A binder for this site on the ACT domain-containing protein from a Clostridiaceae bacterium has to cover a chemically mixed surface. A largely nonpolar helix face lies beside a strand whose greasy side chains are interspersed with polar ones and with backbone groups available for hydrogen bonding. Acidic residues sit at one end. The problem is to bury the nonpolar parts without leaving polar groups short of partners.

Target: MAERYLLVSEDVCPAIFGKVVQAKKLLTLYKDKTQTEILNEVGISRSAFYKYKDKVFVYDRLPHSKVVSLYFVVEDFSGILHAIIGEIAKSKGNILTINQNVPQNGIADVIISIDTECMIENVDAVLKRISEINGVRRSEILNREME

Starting design, an 81-residue minibinder: SREERRARRFVERAEEQVAQYREAIRRARAKGDKEKAKYLLKRFRTFASLVLVYLELKGEEEASRFFQRVLEEAERALSAQ

Here is the predicted structure of the unmutated complex.
Amino acid sequence: MAERYLLVSEDVCPAIFGKVVQAKKLLTLYKDKTQTEILNEVGISRSAFYKYKDKVFVYDRLPHSKVVSLYFVVEDFSGILHAIIGEIAKSKGNILTINQNVPQNGIADVIISIDTECMIENVDAVLKRISEINGVRRSEILNREME
Amino acid sequence: SREERRARRFVERAEEQVAQYREAIRRARAKGDKEKAKYLLKRFRTFASLVLVYLELKGEEEASRFFQRVLEEAERALSAQ
């Protein structure tokens, strides 16, 4: 793996690169199909497949661009929720929805869904910092992709 | 830009939630359910406040002015309860 690679948006790549990636995926999923059958299904020649199969890969940051639902239990609204919003925004998390319950005895739970595609750090690191804010009782990820 | 598209989608979803809160509150009031109406108004106020903070951090001036008015609406309604 000493080769140098460029990271390129799919919409400016030749369509053949997408077919190569799809063929590689199907070869992994369907062990009972021949390579010839899969290449025919994808619509790519054997020669084109071999030319690119070891040169073209999916940049697999899609799990980090998935929607993550963050669950918080916080004491009293003395700015704690605003601080949580601030930490998410500072990390370039893109908030999609905010759903909160009314405080009961000074305690409230909030679910914030975020798109992690543009985040500049791991969501776990953001949650760790949030968990250290005075008044945050719980913080966790509800729907972790790939876990 | 992509950032502008993301902000627009967030605002659209938030506006839909505003409409849902207003309708739910209107229904609770029509039934004379003052406790449910107060509960929903508190949720509406908190929602508007959090949306406003986020929009201000993203520099969305027009959307921020809109949600400032929504927050004021919710606060006035709670004061009248």
């Amino acid at each position: 793996m000493a080769e140098r690679y460029l990271l390129v948006s799919e919409d400016v790549c030749p369509a053949i690169f997408g077919k190569v990636v799809q063929a590689k995926k199907l070869l992994t999923l369907y062990k009972d199909k021949t390579q010839t059958e899969i290449l025919n299904e994808v619509g790519i020649s054997r020669s084109a497949f071999y030319k690119y199969k070891d040169k073209v890969f999916v940049y697999d940051r899609l799990p980090h661009s998935k929607v993550v639902s963050l669950y918080f239990v916080v004491e009293d609204f003395s700015g704690i929720l605003h601080a949580i919003i601030g930490e998410i925004a500072k990390s370039k998390g893109n908030i999609l929805t905010i759903n909160q319950n009314v405080p009961q005895n000074g305690i409230a739970d909030v679910i914030i869904s975020i798109d992690t595609e543009c985040m500049i750090e791991n969501v776990d690191a953001v949650l760790k910092r949030i968990s250290e804010i005075n008044g945050v009782r719980r913080s966790e990820i509800l729907n972790r992709e790939m876990e | 830009s992509r950032e502008e598209r993301r902000a627009r989608r967030f605002v659209e979803r938030a506006e839909e939630q505003v409409a849902q809160y207003r309708e739910a509150i209107r229904r609770a009031r029509a039934k004379g359910d003052k406790e449910k109406a107060k509960y929903l108004l508190k949720r509406f106020r908190t929602f508007a406040s959090l949306v406003l903070v986020y929009l201000e951090l993203k520099g969305e001036e027009e959307a921020s002015r809109f949600f400032q008015r929504v927050l004021e609406e919710a606060e006035r309604a709670l004061s009248a309860q």

The binder meets the target through its first two helices. All structures and binding effects here are computed, not measured, and may be mistaken. Each mutant is made from the reference, the best design so far, and compared with it. Edits are always to the binder.

## Mutant 1: L50G

L50, in binder helix 2, packs against target L81 and I98. With glycine there, the design is far less likely to bind, by the model, and the reference stands. No reliable bound arrangement emerges. Glycine probably removes a nonpolar bridge between the target's helix and strand, and it also tends to destabilize helices.

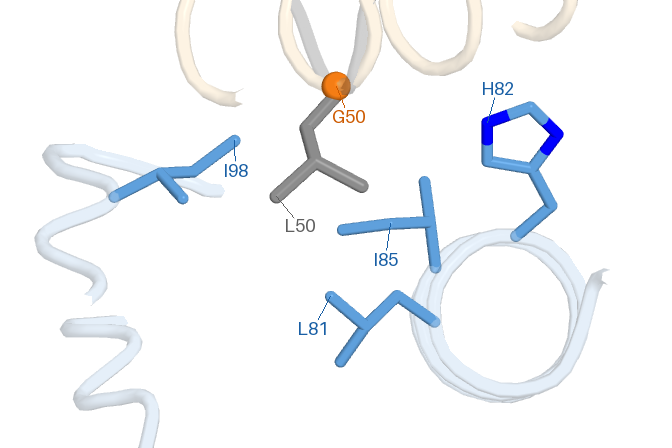
L50G, laid onto the earlier design's pose near target L81, H82, I85 and I98, with the old side chain gray, the new one orange and target residues blue. Here and below, any dashes link polar atoms that lie close in one sampled model; some don't hold up in repeat predictions, and the text doesn't count them.

## Mutant 2: R2Q

R2, at the start of helix 1, forms a salt bridge with target E117. The model finds the glutamine mutant about as likely to bind, and the edit is not kept. Q2 only grazes E117. The salt bridge seems to be worth little, as is common for charge pairs near solvent.

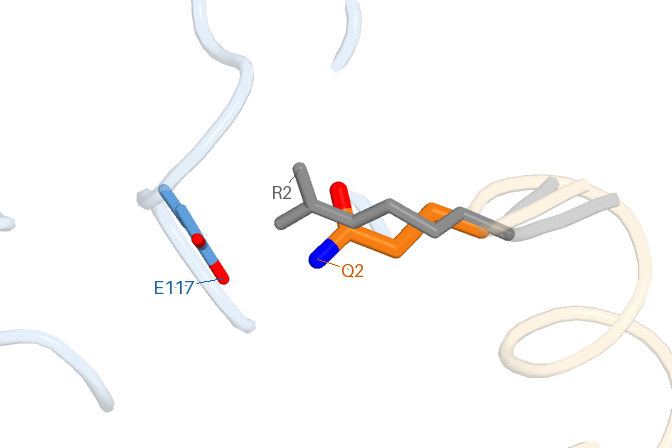
R2Q beside target E117.

## Mutant 3: V51F

V51, in helix 2, makes only marginal contact with target I98. Phenylalanine makes predicted binding less likely, so valine stays. F51 packs against target I95, T97 and I98, but the hydrogen bonds from binder Q17 to target N99 and from binder S49 to target H82 disappear. The ring may make room for itself by displacing its neighbors.

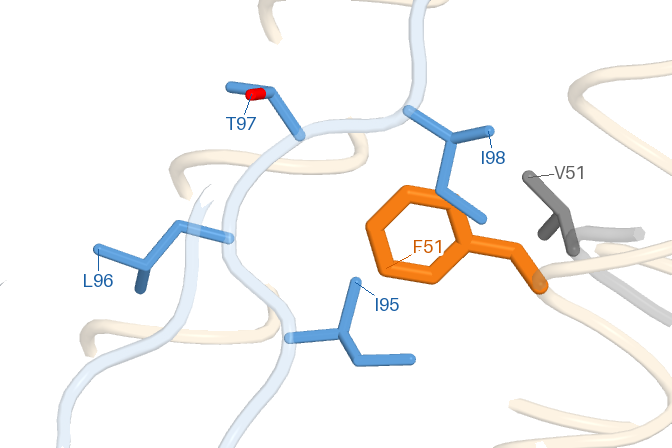
V51F with target I95, L96, T97 and I98.

## Mutant 4: F10L

F10, in helix 1, rests on I95 and L96 of the target strand. By the model, the leucine mutant is less likely to bind, and it is discarded. L10 touches the same residues, but binder V53 and L57 lose their packing on target I85. A smaller, branched side chain may support the interface less well than a flat ring.

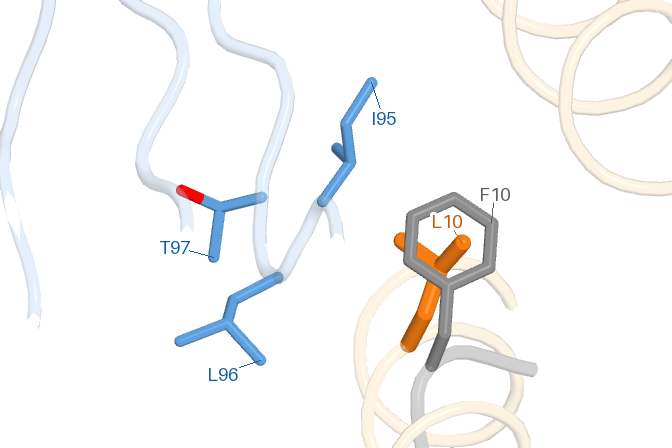
F10L with target I95, L96 and T97.

## Mutant 5: V53F

V53, in helix 2, lies against H82 and I85 of the target helix. The model rates the phenylalanine mutant far more likely to bind, and it becomes the reference. F53 keeps both partners. Binder L50 now also reaches target H82 and binder Y21 hydrogen-bonds to target Q100, while binder L57 loses its packing on I85. The ring probably covers helix surface that valine is too short to bury.

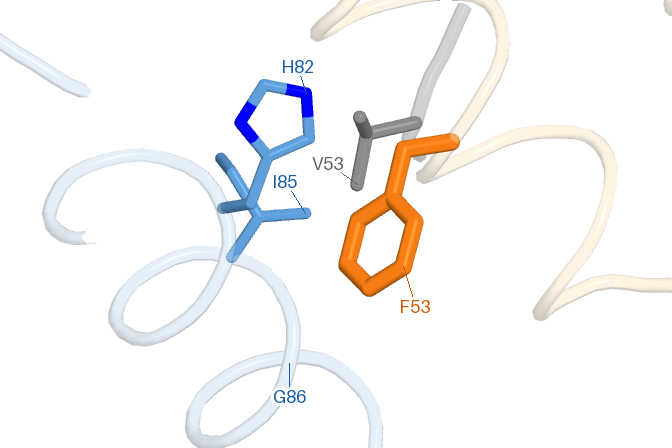
V53F with target H82, I85 and G86.

## Mutant 6: F10H

Histidine replaces the F10 ring that packs on target I95 and L96. Binding becomes far less likely in the model, and F10 is retained. H10 keeps both contacts and adds a hydrogen bond to the I95 backbone, but binder R2, R6 and Y21 lose interactions with the target. The new bond apparently does not repay the cost of burying a polar ring.

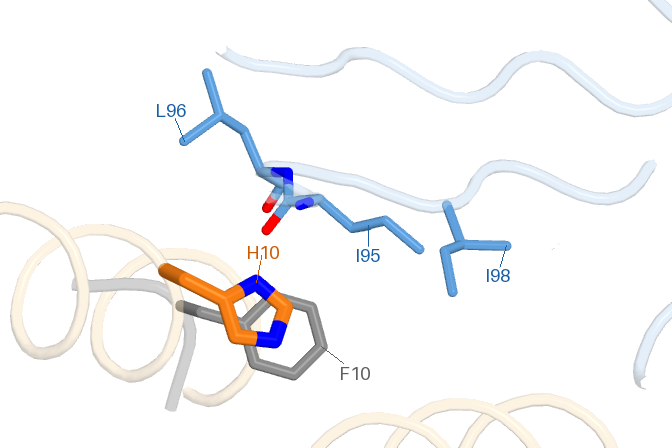
F10H with target I95, L96 and I98.

## Mutant 7: F10W

Tryptophan enlarges the aromatic group at F10, over target I95 and L96. This mutant is far less likely to bind, by the model, and is dropped. Despite its size, W10 hardly reaches either residue, which suggests that the double ring cannot settle where phenylalanine sits.

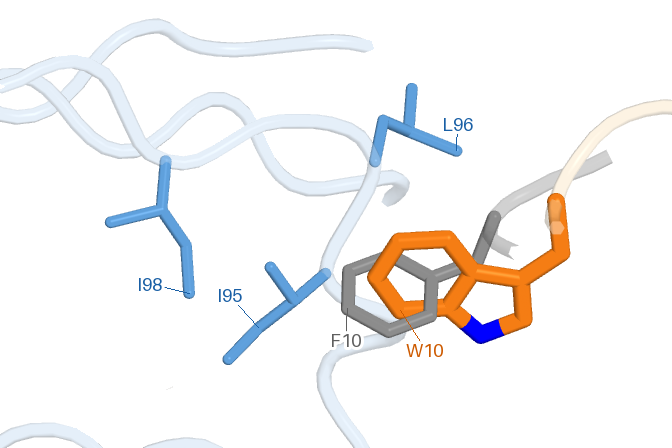
F10W with target I95, L96 and I98.

## Mutant 8: F10V and Y21T

Both edits are in helix 1, where F10 packs on target I95 and L96 and Y21 hydrogen-bonds to target Q100. Together they leave the design far less likely to bind in the model, and neither is kept. V10 just brushes I95, T21 has no persistent partner, and binder Q17 loses its bond to target N99. Both side chains may be too short, but their separate effects are unknown.

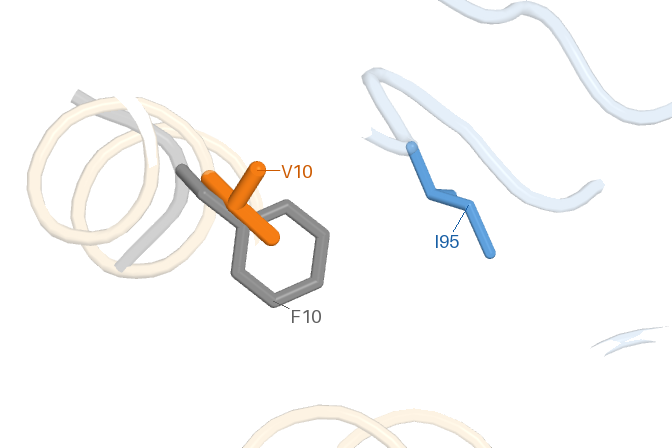
F10V near target I95, with the old binder laid onto the new pose.

## Mutant 9: L50E

In the reference, L50 packs against target L81, H82 and I98. The model judges glutamate here far less likely to support binding, so leucine remains. E50 touches L81 and I85 and hydrogen-bonds to H82, but no longer packs on I98, and binder S49 loses its own bond to H82. Burying a charge is probably costly. Like glycine, glutamate fails to supply leucine's nonpolar bulk.

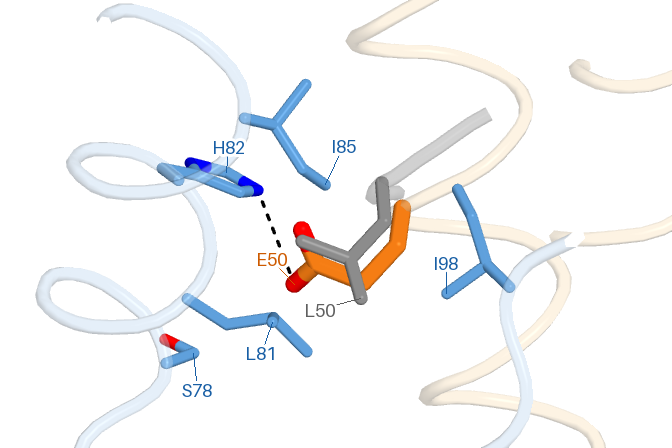
L50E with target S78, L81, H82, I85 and I98.

## Mutant 10: F10Q

Glutamine puts a flexible amide in place of the F10 ring on target I95 and L96. The result is far less likely to bind, by the model, and is set aside. Q10 only skims target N94 and I95. Binder R13 now packs on L96, but this seems a poor substitute for the lost nonpolar cover.

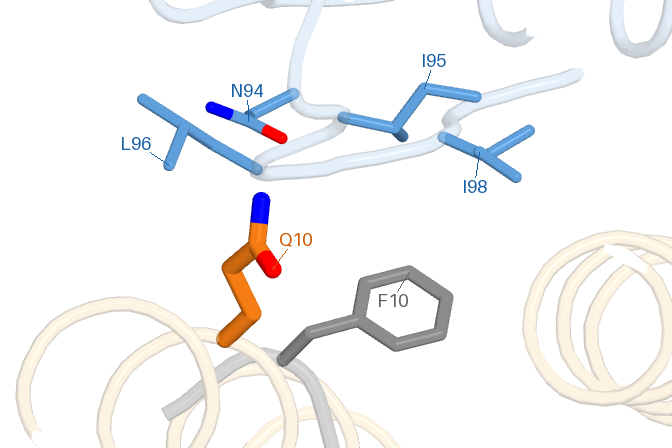
F10Q with target N94, I95, L96 and I98.

## Mutant 11: F10Y

Tyrosine adds a hydroxyl to F10, whose ring contacts target I95 and L96. The modelled likelihood of binding falls sharply, and the reference is unchanged. Y10 packs on the same residues, so the contacts do not explain the drop. The hydroxyl may be crowded or buried without a partner.

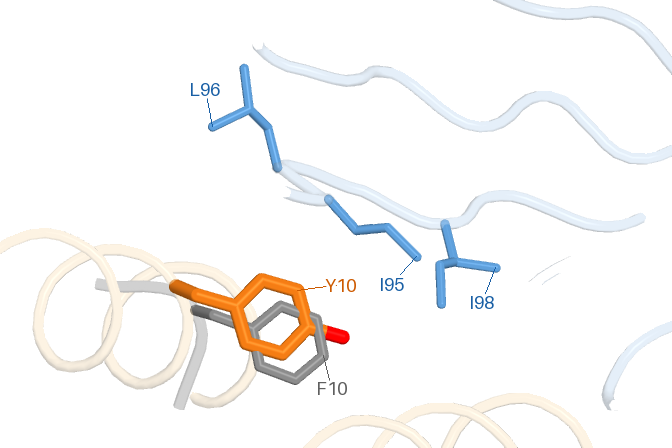
F10Y with target I95, L96 and I98.

## Mutant 12: Y54F

Y54, in helix 2, packs against target I85, A89 and I95 and hydrogen-bonds to the I95 backbone. Without its hydroxyl, the design is far less likely to bind, by the model, and tyrosine is kept. F54 preserves the packing and also touches target N94, but cannot form the hydrogen bond. That bond probably satisfies a backbone group that the binder shields from water.

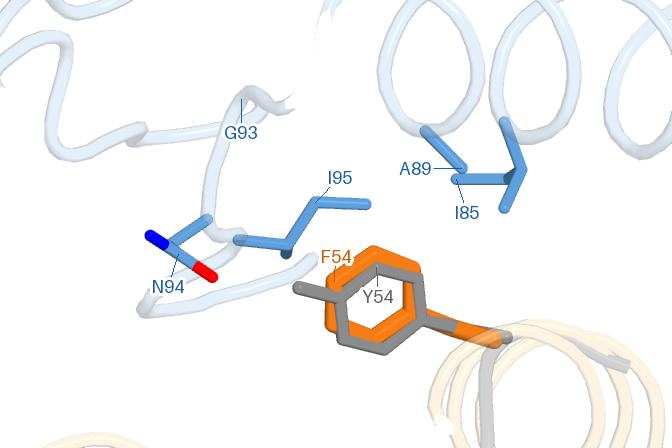
Y54F with target I85, A89, G93, N94 and I95.

## Mutant 13: Q17V

Q17, in helix 1, hydrogen-bonds to target N99 and to the backbone of target I98. Valine leaves the predicted chance of binding about the same and is not adopted. V17 makes no lasting contact, while binder R43 and F47 gain packing on target V102 and I98, respectively. Either the glutamine's bonds matter little or new contacts offset their loss.

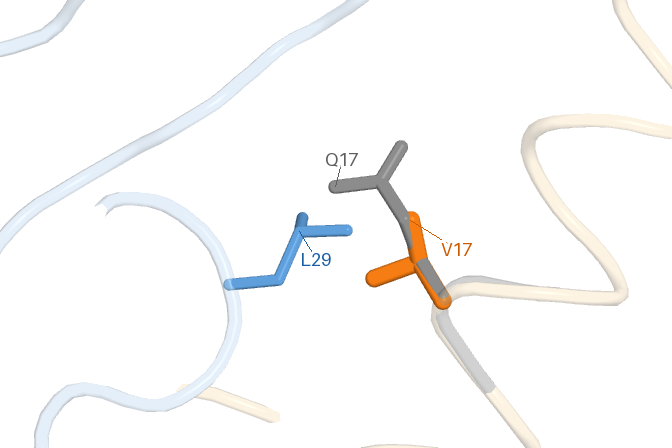
Q17V near target L29, with the old binder laid onto the new pose.

## Mutant 14: L57F

L57, in helix 2, now only grazes target G86 and A89. The phenylalanine mutant is about as likely to bind, by the model, so the reference holds. F57 packs on target A89 and K90, and binder F53 gains contact with G86. Extra packing at this edge may bury too little surface to matter.

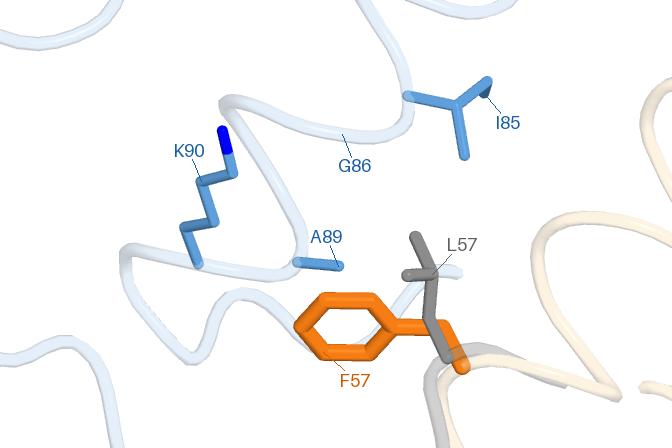
L57F with target I85, G86, A89 and K90.

## Mutant 15: R6M

R6, in helix 1, packs on target N94 and forms salt bridges with target D115 and E117. With methionine, the design is more likely to bind in the model, and this mutant becomes the reference. M6 packs against N94, L96 and D115, while binder R2 takes up a salt bridge with D115. Methionine plausibly adds nonpolar cover at L96 while the neighboring arginine attends to the charge.

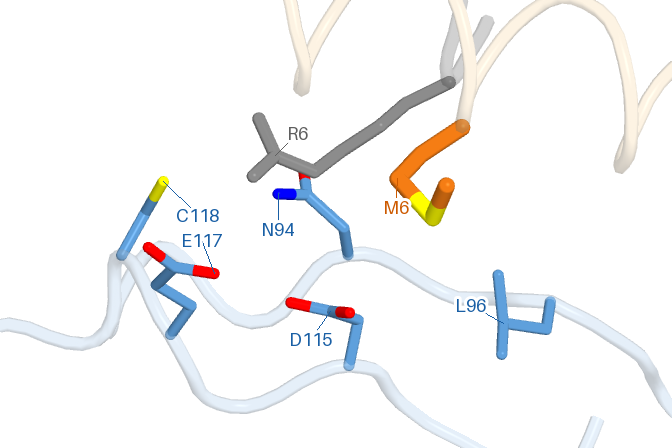
R6M with target N94, L96, D115, E117 and C118.

## Mutant 16: R2Y and R43Y

R2 pairs with target D115 and packs on E117. R43, in helix 2, packs on target Q100 and hydrogen-bonds to it through both backbone and side chain. The double mutant is more likely to bind, by the model, and both edits carry forward into a new reference.

Y2 hydrogen-bonds to D115 and packs against D115, E117 and C118 of the target. Y43 keeps the bond from its own backbone to Q100 and packs on Q100 and target P103. Binder E3 gains a hydrogen bond to target N94. The rings may cover both ends of the site better than flexible arginines, but neither edit can be credited alone.

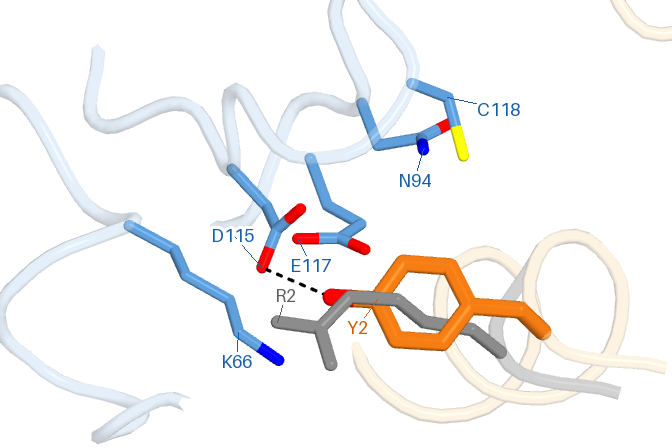
R2Y with target K66, N94, D115, E117 and C118.

## Mutant 17: F10W

Tryptophan is tested in the updated reference, where F10 packs on target I95, L96 and I98. The model makes this mutant far less likely to bind, and F10 stays. No dependable docked arrangement is found. As before, the larger ring probably does not fit.

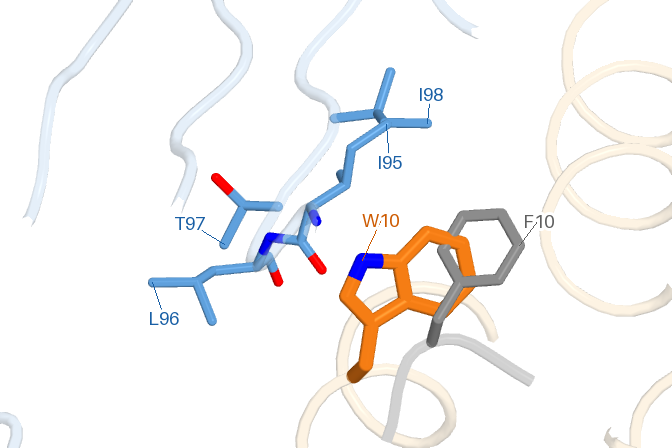
F10W with target I95, L96, T97 and I98.

## Mutant 18: F10E and R13Y

F10 covers target I95, L96 and I98, and R13, a turn further along helix 1, packs on target T97. Predicted binding is far less likely with the pair, and both edits are dropped. E10 touches target N94 and hydrogen-bonds to the I95 backbone, while Y13 packs on L96. Trading the nonpolar ring for a charge is a plausible cause, though the effect of R13Y is not isolated.

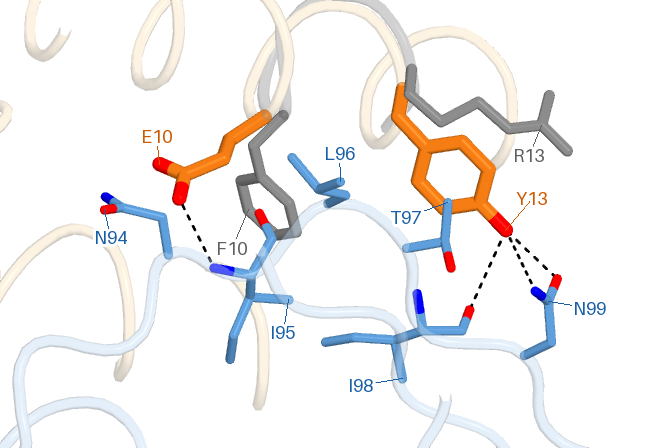
F10E and R13Y with target N94, I95, L96, T97, I98 and N99.

## Mutant 19: F10Y and Y43L

F10 packs on target I95, L96 and I98, while Y43 packs on target Q100 and P103 and bonds to Q100 through its backbone. By the model, this combination is far less likely to bind, and the reference is retained. Y10 loses its packing on I98. L43 touches Q100 and target V102 but lacks the hydrogen bond. F10Y alone caused a large drop in an earlier reference and could account for this one, leaving the effect of Y43L uncertain.

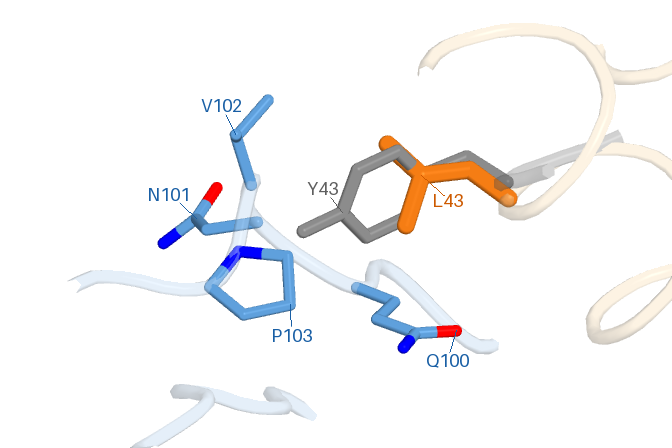
Y43L with target Q100, N101, V102 and P103.

## The resulting design

The best design is mutant 16, which carries R2Y, R6M, R43Y and V53F. By the model, it is far more likely to bind than the starting design, and its interface is predicted with confidence.

Final sequence: SYEERMARRFVERAEEQVAQYREAIRRARAKGDKEKAKYLLKYFRTFASLVLFYLELKGEEEASRFFQRVLEEAERALSAQ

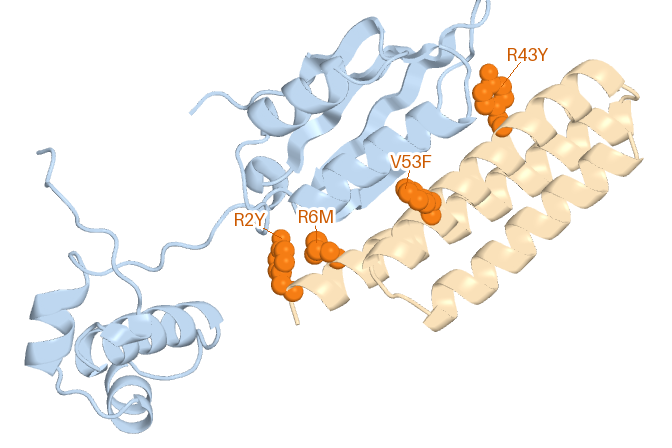
The whole final complex, with the target pale blue, the binder pale orange and side chains that differ from the start as orange spheres.

## What the target asks of a binder

The predictions favor a closely fitted nonpolar core built on binder positions 10, 50, 53 and 54. Position 10, over target I95, L96 and I98, prefers phenylalanine to every alternative tried. Position 50 suits leucine, spanning target L81 and I98, rather than glycine or a charge. At 53, phenylalanine on target H82 and I85 gives a large predicted gain over valine. Position 54 calls for tyrosine, whose hydroxyl bonds to the target's I95 backbone.

Toward the edges, the model favors methionine over arginine at binder position 6, and tyrosines at 2 and 43 when introduced together. The starting salt bridges to target E117 and the hydrogen bonds of binder Q17 appear dispensable, and a larger residue at 57 brings no predicted benefit.

The changes to avoid, by the model, are polar groups at binder positions 10 and 50, a smaller or larger side chain at 10, a bulky ring at 51, and loss of the hydroxyl at 54. Added contacts are an unreliable guide: in these predictions, a new hydrogen bond does not make up for a disturbed nonpolar core.